# Substitutions in a nanobody against ribosomal protein bL21

The target was the bacterial large ribosomal subunit protein bL21.

Target sequence: MYAVIQNGGKQYRVAPGDVIRVEKLEAAEGQTVDLNPVLMVSDDQGARVGNPVLAGASVTAKVKSHGRADKIKIFKMRRRKHYRKTQGHRQYYTELEITGIK

Starting nanobody, numbered sequentially along the chain: EVQLVESGGGLVQPGGSLRLSCAASGSISGAFIMAWYRQAPGKGRELVAGIFTDGFAIYADSVKGRFTISRDNAKNTLYLQMNSLRPEDTAVYYCAFITLSEERAGNLFYWGQGTLVTVSS

All structures and binding effects described here were computed predictions, not experimental measurements.

## The aromatic side chains of the three CDRs

The first mutant, p.Phe32Arg/p.Asn107Tyr/p.Phe109Tyr, was predicted to weaken binding greatly. In the parent sequence, CDR1's Phe32 lay against target Gln11 and Leu39. In CDR3, Asn107 hydrogen-bonded to the target backbone at Leu39 and Gly50, while Phe109 covered target Val49 and Asn51. Added charge and bulk may have suited this largely nonpolar patch poorly, but the mutant could not be placed reliably on the target.

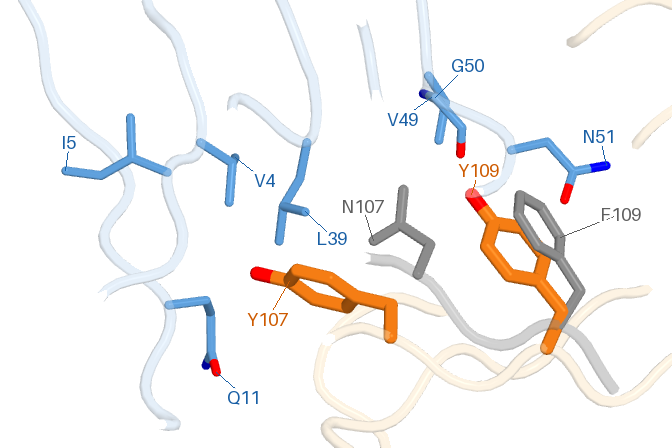
Overlay of p.Asn107Tyr/p.Phe109Tyr on the parent pose near target Leu39, Val49 and Asn51, with old side chains gray, new ones orange and target residues blue. Here and below, any dashes link polar atoms that lie close in one sampled model; the description keeps to bonds found in a majority of the models.

With p.Asp54Asn/p.Phe56Leu/p.Phe109Ile, the design ranked far worse. In CDR2, Asp54 had formed a salt bridge with target Arg13, and Phe56 had rested on target Tyr2 and Arg13. No dependable complex emerged, so the cost of losing the charge could not be separated from that of losing the rings.

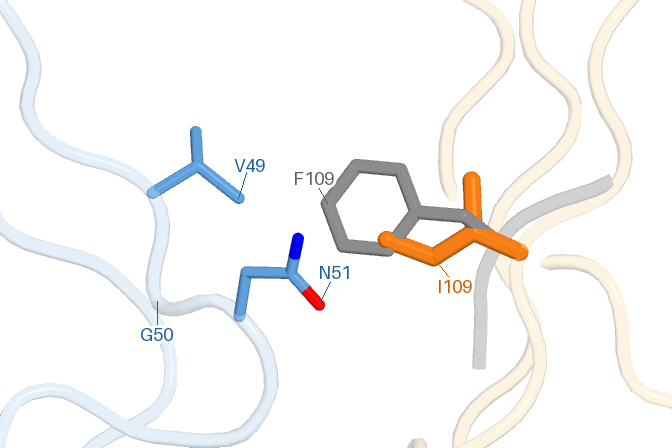
Overlay of p.Phe109Ile on the parent pose, beside target Val49, Gly50 and Asn51.

On its own, p.Phe32Asn was predicted to diminish binding sharply, leaving the binding geometry uncertain. A small polar amide was probably a poor replacement for a ring that covered target Leu39.

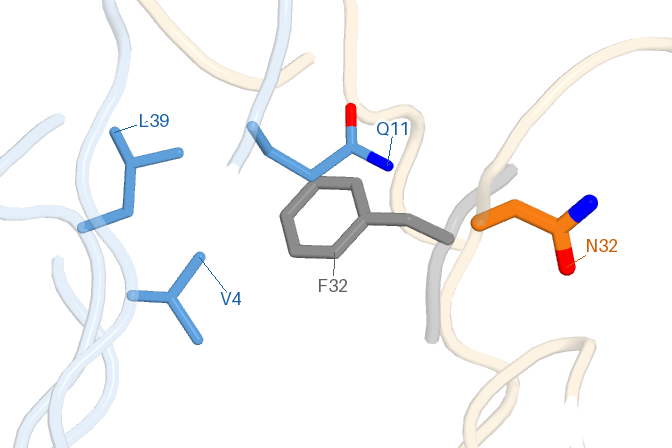
Overlay of p.Phe32Asn on the parent pose, near target Val4, Gln11 and Leu39.

The mutant p.Phe32Leu/p.Thr99Lys/p.Phe109His also ranked far worse. It replaced both phenylalanines and put a charge at CDR3 position 99, which had made no stable target contact. Poorer nonpolar packing was a plausible cause, though there was no trustworthy structure to check.

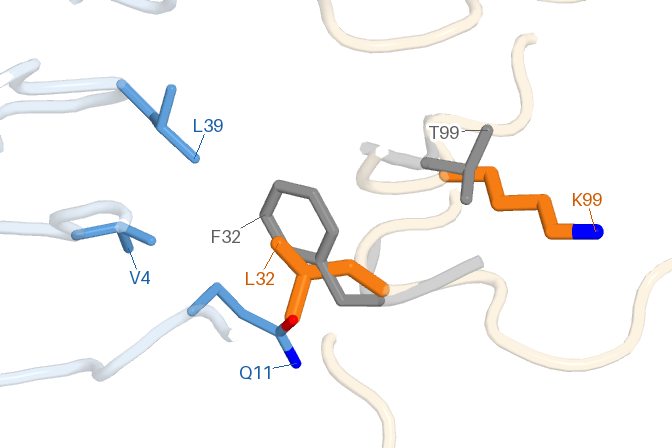
Overlay of p.Phe32Leu/p.Thr99Lys on the parent pose, near target Val4, Gln11 and Leu39.

## Around target Met40 and Pro52

The pair p.Ile33Leu/p.Ser101Arg was predicted to strengthen binding and became the parent sequence. In CDR1, Ile33 had only grazed target Met40, whereas Leu33 settled against it, perhaps because leucine branches farther from the backbone. In CDR3, Ser101 had lacked a steady partner, while the longer Arg101 reached target Pro52. Either contact could have supplied the gain.

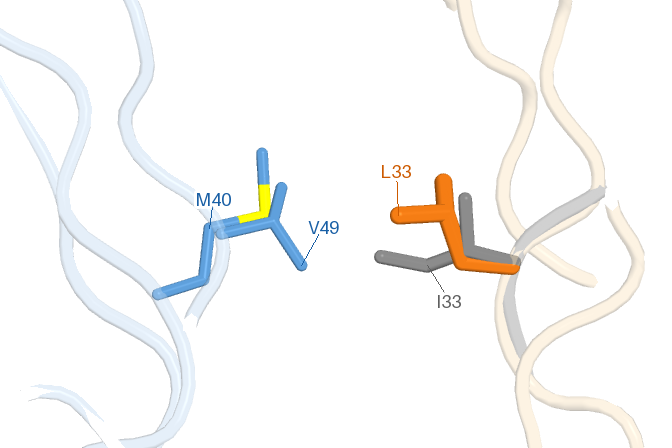
The p.Ile33Leu substitution beside target Met40 and Val49.

Against this new parent, p.Phe52Leu/p.Asn107Ser ranked far worse. CDR2's Phe52 had spanned target Tyr2, Val4, Arg13 and Met40, but leucine kept only Arg13. Binder Ser107 hydrogen-bonded to target Pro52 but lacked asparagine's bonds to the Leu39 and Gly50 backbone and its packing against Leu39. Binder Leu33 also shifted from target Met40 to Val49. Both smaller side chains seemed to leave the surface underfilled.

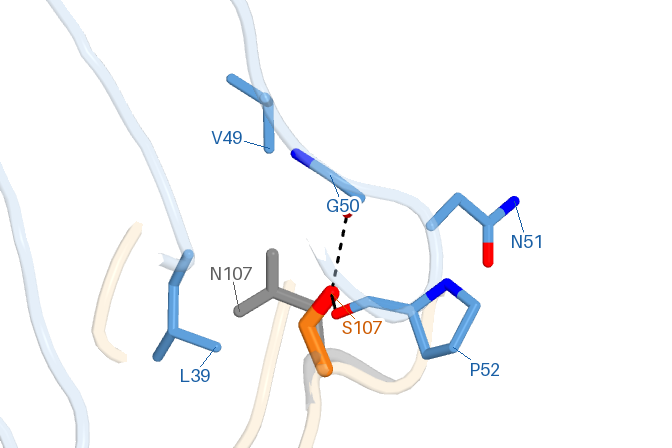
The p.Asn107Ser substitution near target Leu39, Gly50 and Pro52.

Next, p.Phe32Thr/p.Leu100Thr/p.Ala105Arg was predicted to weaken binding severely. In CDR3, Leu100 had leaned on target Gln6 and Lys10, and Ala105 on target Pro37. The threonines offered less nonpolar surface and arginine needed more room, but without a reliable complex these remained possible explanations only.

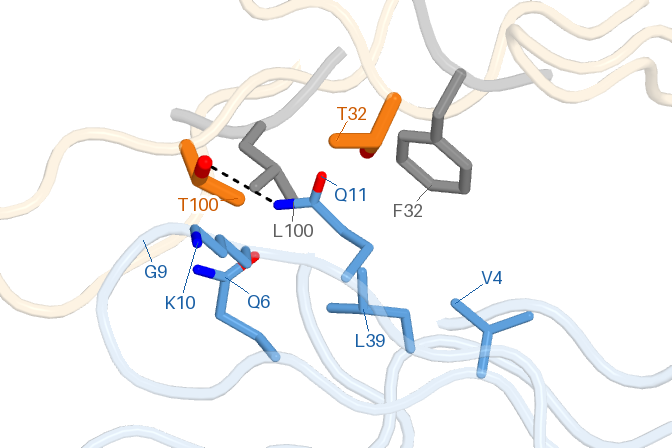
Overlay of p.Phe32Thr/p.Leu100Thr on the parent pose, near target Gln6, Lys10, Gln11 and Leu39.

The combination p.Leu33His/p.Phe52Met ranked far worse and gave no convincing arrangement of the two proteins. Both original side chains had touched target Met40. A polar imidazole and a flexible methionine may have covered that patch less well than leucine and a flat phenyl ring.

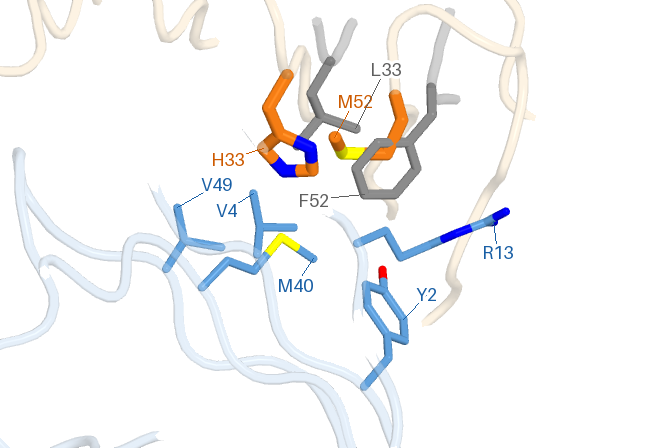
Overlay of p.Leu33His/p.Phe52Met on the parent pose, near target Tyr2, Val4, Arg13 and Met40.

Introducing p.Ile58Ser/p.Asn107His was predicted to diminish binding greatly. CDR2's Ile58 had contacted target Tyr2, which serine may have been too short to reach. Histidine may also have fitted poorly where binder Asn107 met the target backbone. The modelled complex was too uncertain to decide.

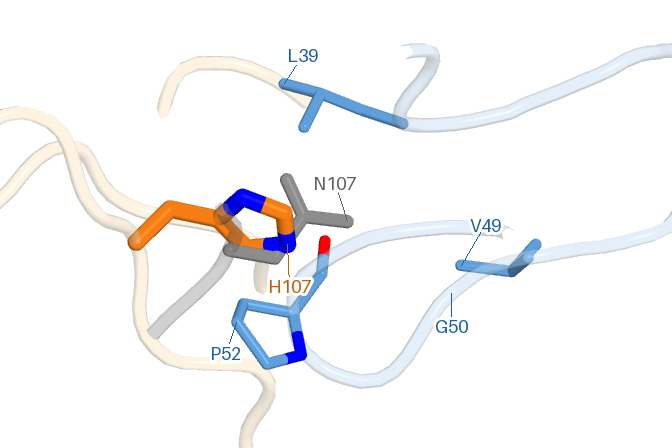
Overlay of p.Asn107His on the parent pose, near target Leu39, Gly50 and Pro52.

## CDR3 positions 105 to 107 and the edge of CDR2

The single substitution p.Ala105Pro was predicted to boost binding and was carried forward. Proline sat against target Pro37 just as alanine had, so a new partner at this position did not explain the gain. Its ring may have fitted more snugly or steadied CDR3 in a useful shape.

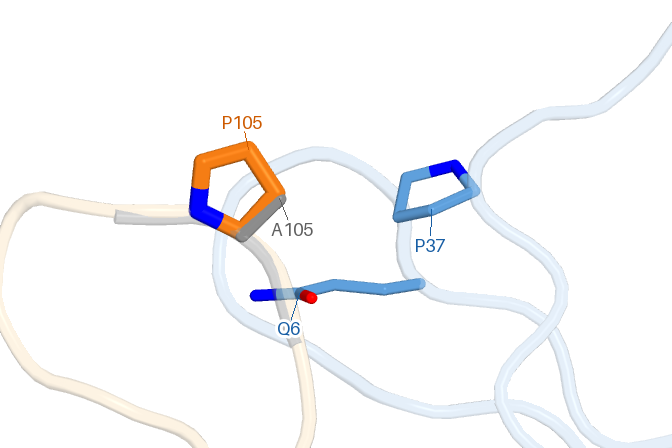
The p.Ala105Pro substitution beside target Gln6 and Pro37.

Built on that, p.Ala57Pro/p.Ile58Asp/p.Asn107Leu ranked better and became the parent sequence. Binder Asp58 kept the packing against target Tyr2 and added hydrogen bonds to Tyr2 and Ser42, whose hydroxyls are natural partners for a carboxylate. Binder Leu107 gave up asparagine's side-chain hydrogen bonds but still lay against target Leu39 and kept the main-chain bond to Pro52. Binder position 57 had no lasting contact before or after.

Elsewhere, binder Phe32 traded target Gln11 for Val4, and binder Leu100 lost target Gln6 and Lys10. The new hydrogen bonds were a likely source of the gain, although this mutant did not isolate them.

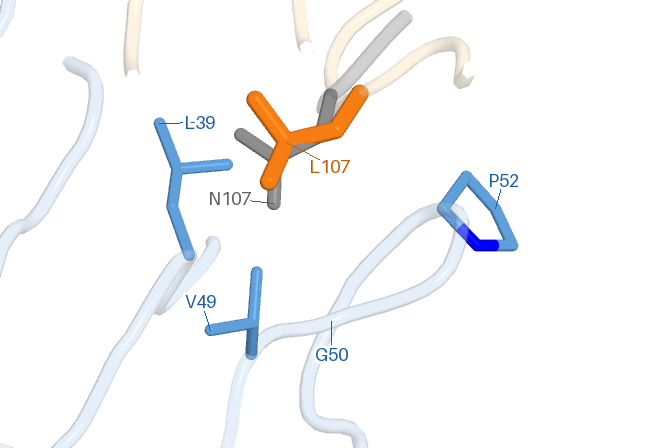
The p.Asn107Leu substitution near target Leu39, Val49 and Pro52.

The mutant p.Gly106Pro was predicted to weaken binding drastically and yielded no credible complex. The backbone of binder Gly106 had hydrogen-bonded to target Gln6. Proline lacks an amide hydrogen and cannot adopt many of glycine's backbone angles, so it probably disrupted that bond or the shape of the loop.

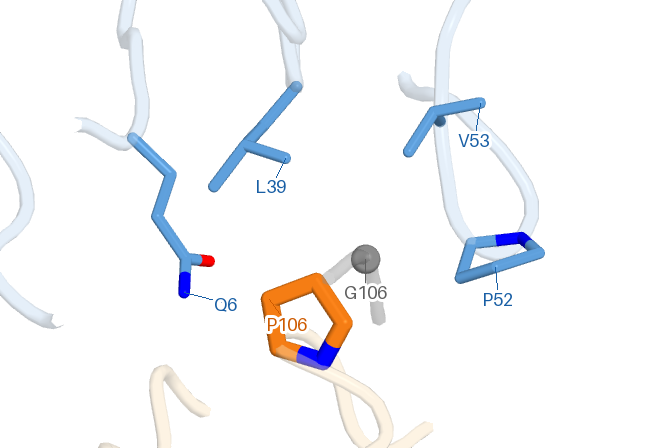
Overlay of p.Gly106Pro on the parent pose, near target Gln6, Leu39, Pro52 and Val53.

## Binder position 58, facing target Tyr2 and Ser42

With p.Met34Leu/p.Asp58Ile/p.Leu108Glu, the design ranked worse. Binder Ile58 lost aspartate's hydrogen bonds and only brushed target Tyr2, Met40 and Ala47. Binder Leu33 came off target Met40, though framework Leu47 picked up target Ala47. Binder positions 34 and 108 had no steady target contact in either form, which pointed toward position 58 as the cause.

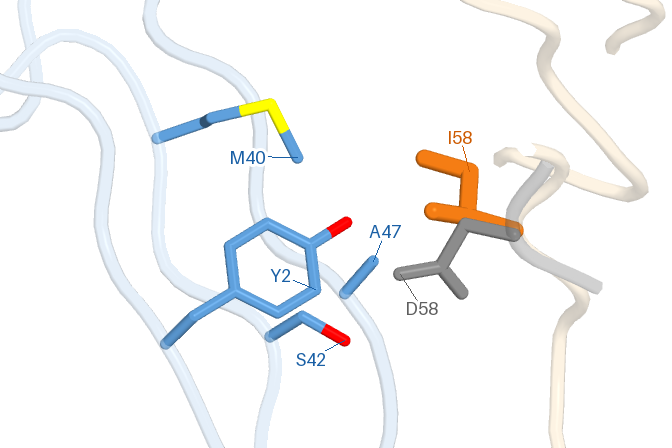
The p.Asp58Ile substitution among target Tyr2, Met40, Ser42 and Ala47.

The double reversion p.Asp58Ile/p.Arg101Ser was predicted to diminish binding greatly. The hydrogen bonds at position 58 went again, and binder Ser101 fell short of target Pro52. Binder Leu33 and Phe109 also lost target Met40 and Val49, respectively. The steeper drop than in the previous mutant suggested that Arg101 contributed in its own right.

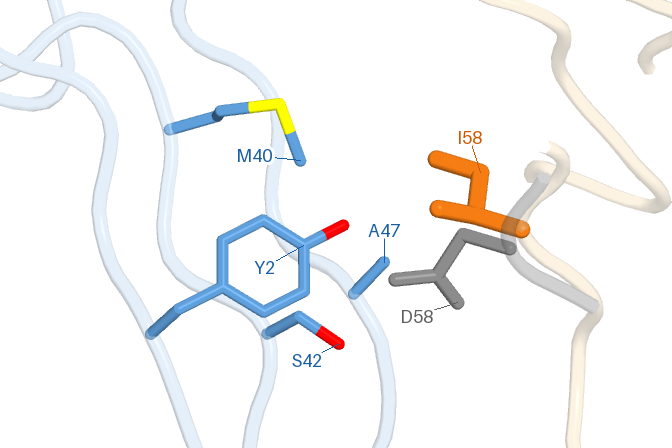
The p.Asp58Ile substitution near target Tyr2, Met40 and Ser42.

The pair p.Asp58Ile/p.Phe109Lys ranked far worse. Binder Ile58 again made only glancing contact, and Leu33 lost target Met40. Binder Lys109 found a hydrogen bond to the target's Gly50 backbone, apparently a poor trade for the ring's packing against Val49 and Asn51.

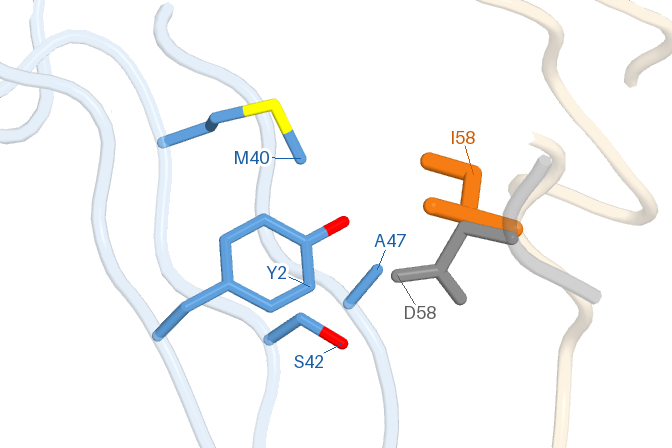
Target Tyr2, Ser42 and Ala47 around p.Asp58Ile.

Combining p.Asp58Ile/p.Leu107Gly was predicted to weaken binding sharply, with no well-defined placement on the target. Besides removing the carboxylate, it deleted the side chain that covered target Leu39 and may have made CDR3 too flexible.

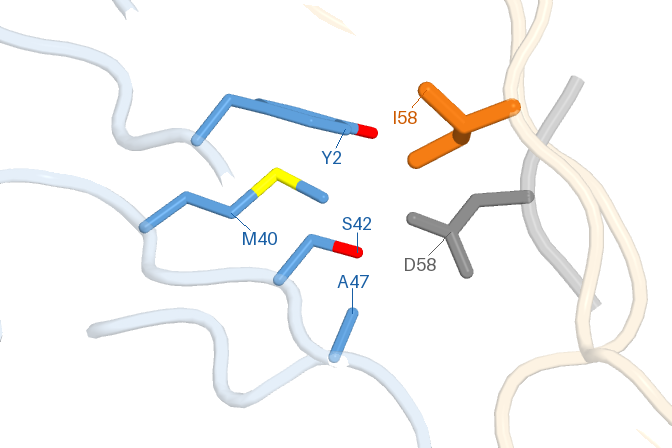
The p.Asp58Ile substitution beside target Tyr2 and Ser42.

The mutant p.Asp58Glu ranked about the same, so the parent sequence kept aspartate. Glutamate preserved the hydrogen bonds to target Tyr2 and Ser42, while its packing moved from Tyr2 to Met40 and Ala47. Contact with target Gln11 passed from binder Leu100 to Phe32. The site appeared to accept either chain length when a carboxylate was present.

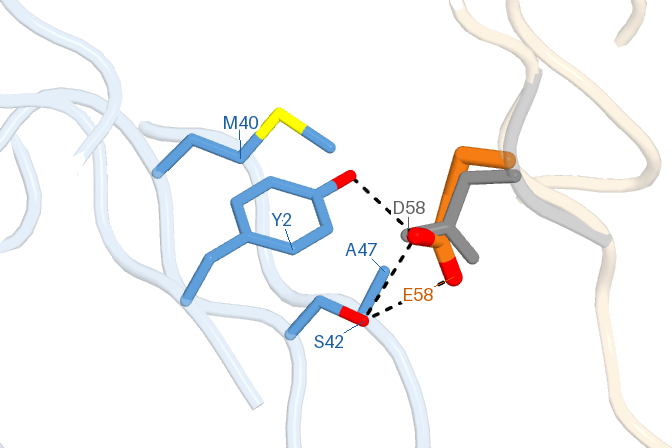
The p.Asp58Glu substitution among target Tyr2, Met40, Ser42 and Ala47.

Alone, p.Asp58Ile was predicted to diminish binding. Binder Ile58 and Leu47 both met target Ala47, but the hydrogen bonds to target Tyr2 and Ser42 disappeared, and binder Leu33 and Phe109 lost target Met40 and Val49. This isolated aspartate's advantage over isoleucine. It also implied that the larger drops with Ser101, Lys109 or Gly107 owed something to those accompanying substitutions.

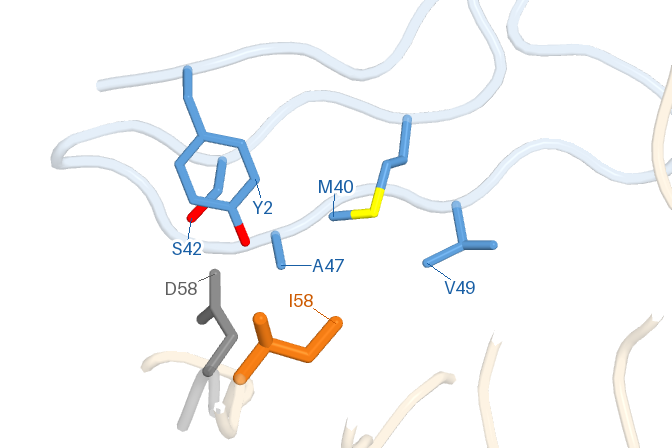
The p.Asp58Ile substitution with target Tyr2, Met40, Ser42, Ala47 and Val49.

## The whole interface

The best design was p.Ile33Leu/p.Ala57Pro/p.Ile58Asp/p.Ser101Arg/p.Ala105Pro/p.Asn107Leu. It ranked far better than the starting nanobody, and its interface was predicted with confidence.

Final sequence: EVQLVESGGGLVQPGGSLRLSCAASGSISGAFLMAWYRQAPGKGRELVAGIFTDGFPDYADSVKGRFTISRDNAKNTLYLQMNSLRPEDTAVYYCAFITLREERPGLLFYWGQGTLVTVSS

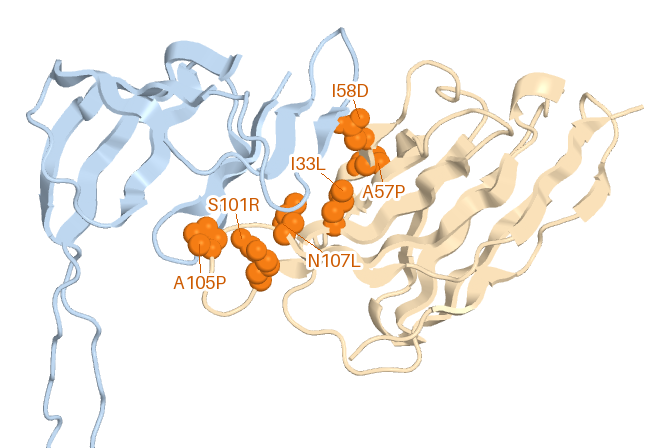
The final complex, with the target pale blue, the binder pale orange and side chains that differ from the start as orange spheres.

The predictions favored aromatic and aliphatic side chains over the target's strands: binder Phe32 on target Val4 and Leu39, Leu33 on Met40, Phe52 and Phe56 around Tyr2 and Arg13, Leu107 on Leu39, and Phe109 on Val49 and nearby Asn51. They favored aspartate or glutamate at binder position 58, facing target Tyr2 and Ser42. Binder Asp54 retained its salt bridge to target Arg13, though it was never tested alone. In CDR3, the preferred residues were Arg101 reaching target Pro52, Pro105 against target Pro37, and Gly106 bonding to target Gln6.

The clearest things to avoid in the binder, each tested singly, were asparagine at 32, proline at 106 and isoleucine at 58. Every mutant that replaced binder Phe52, Phe56 or Phe109 also ranked far worse, so the predictions favored keeping those rings, although that evidence came only from combined substitutions.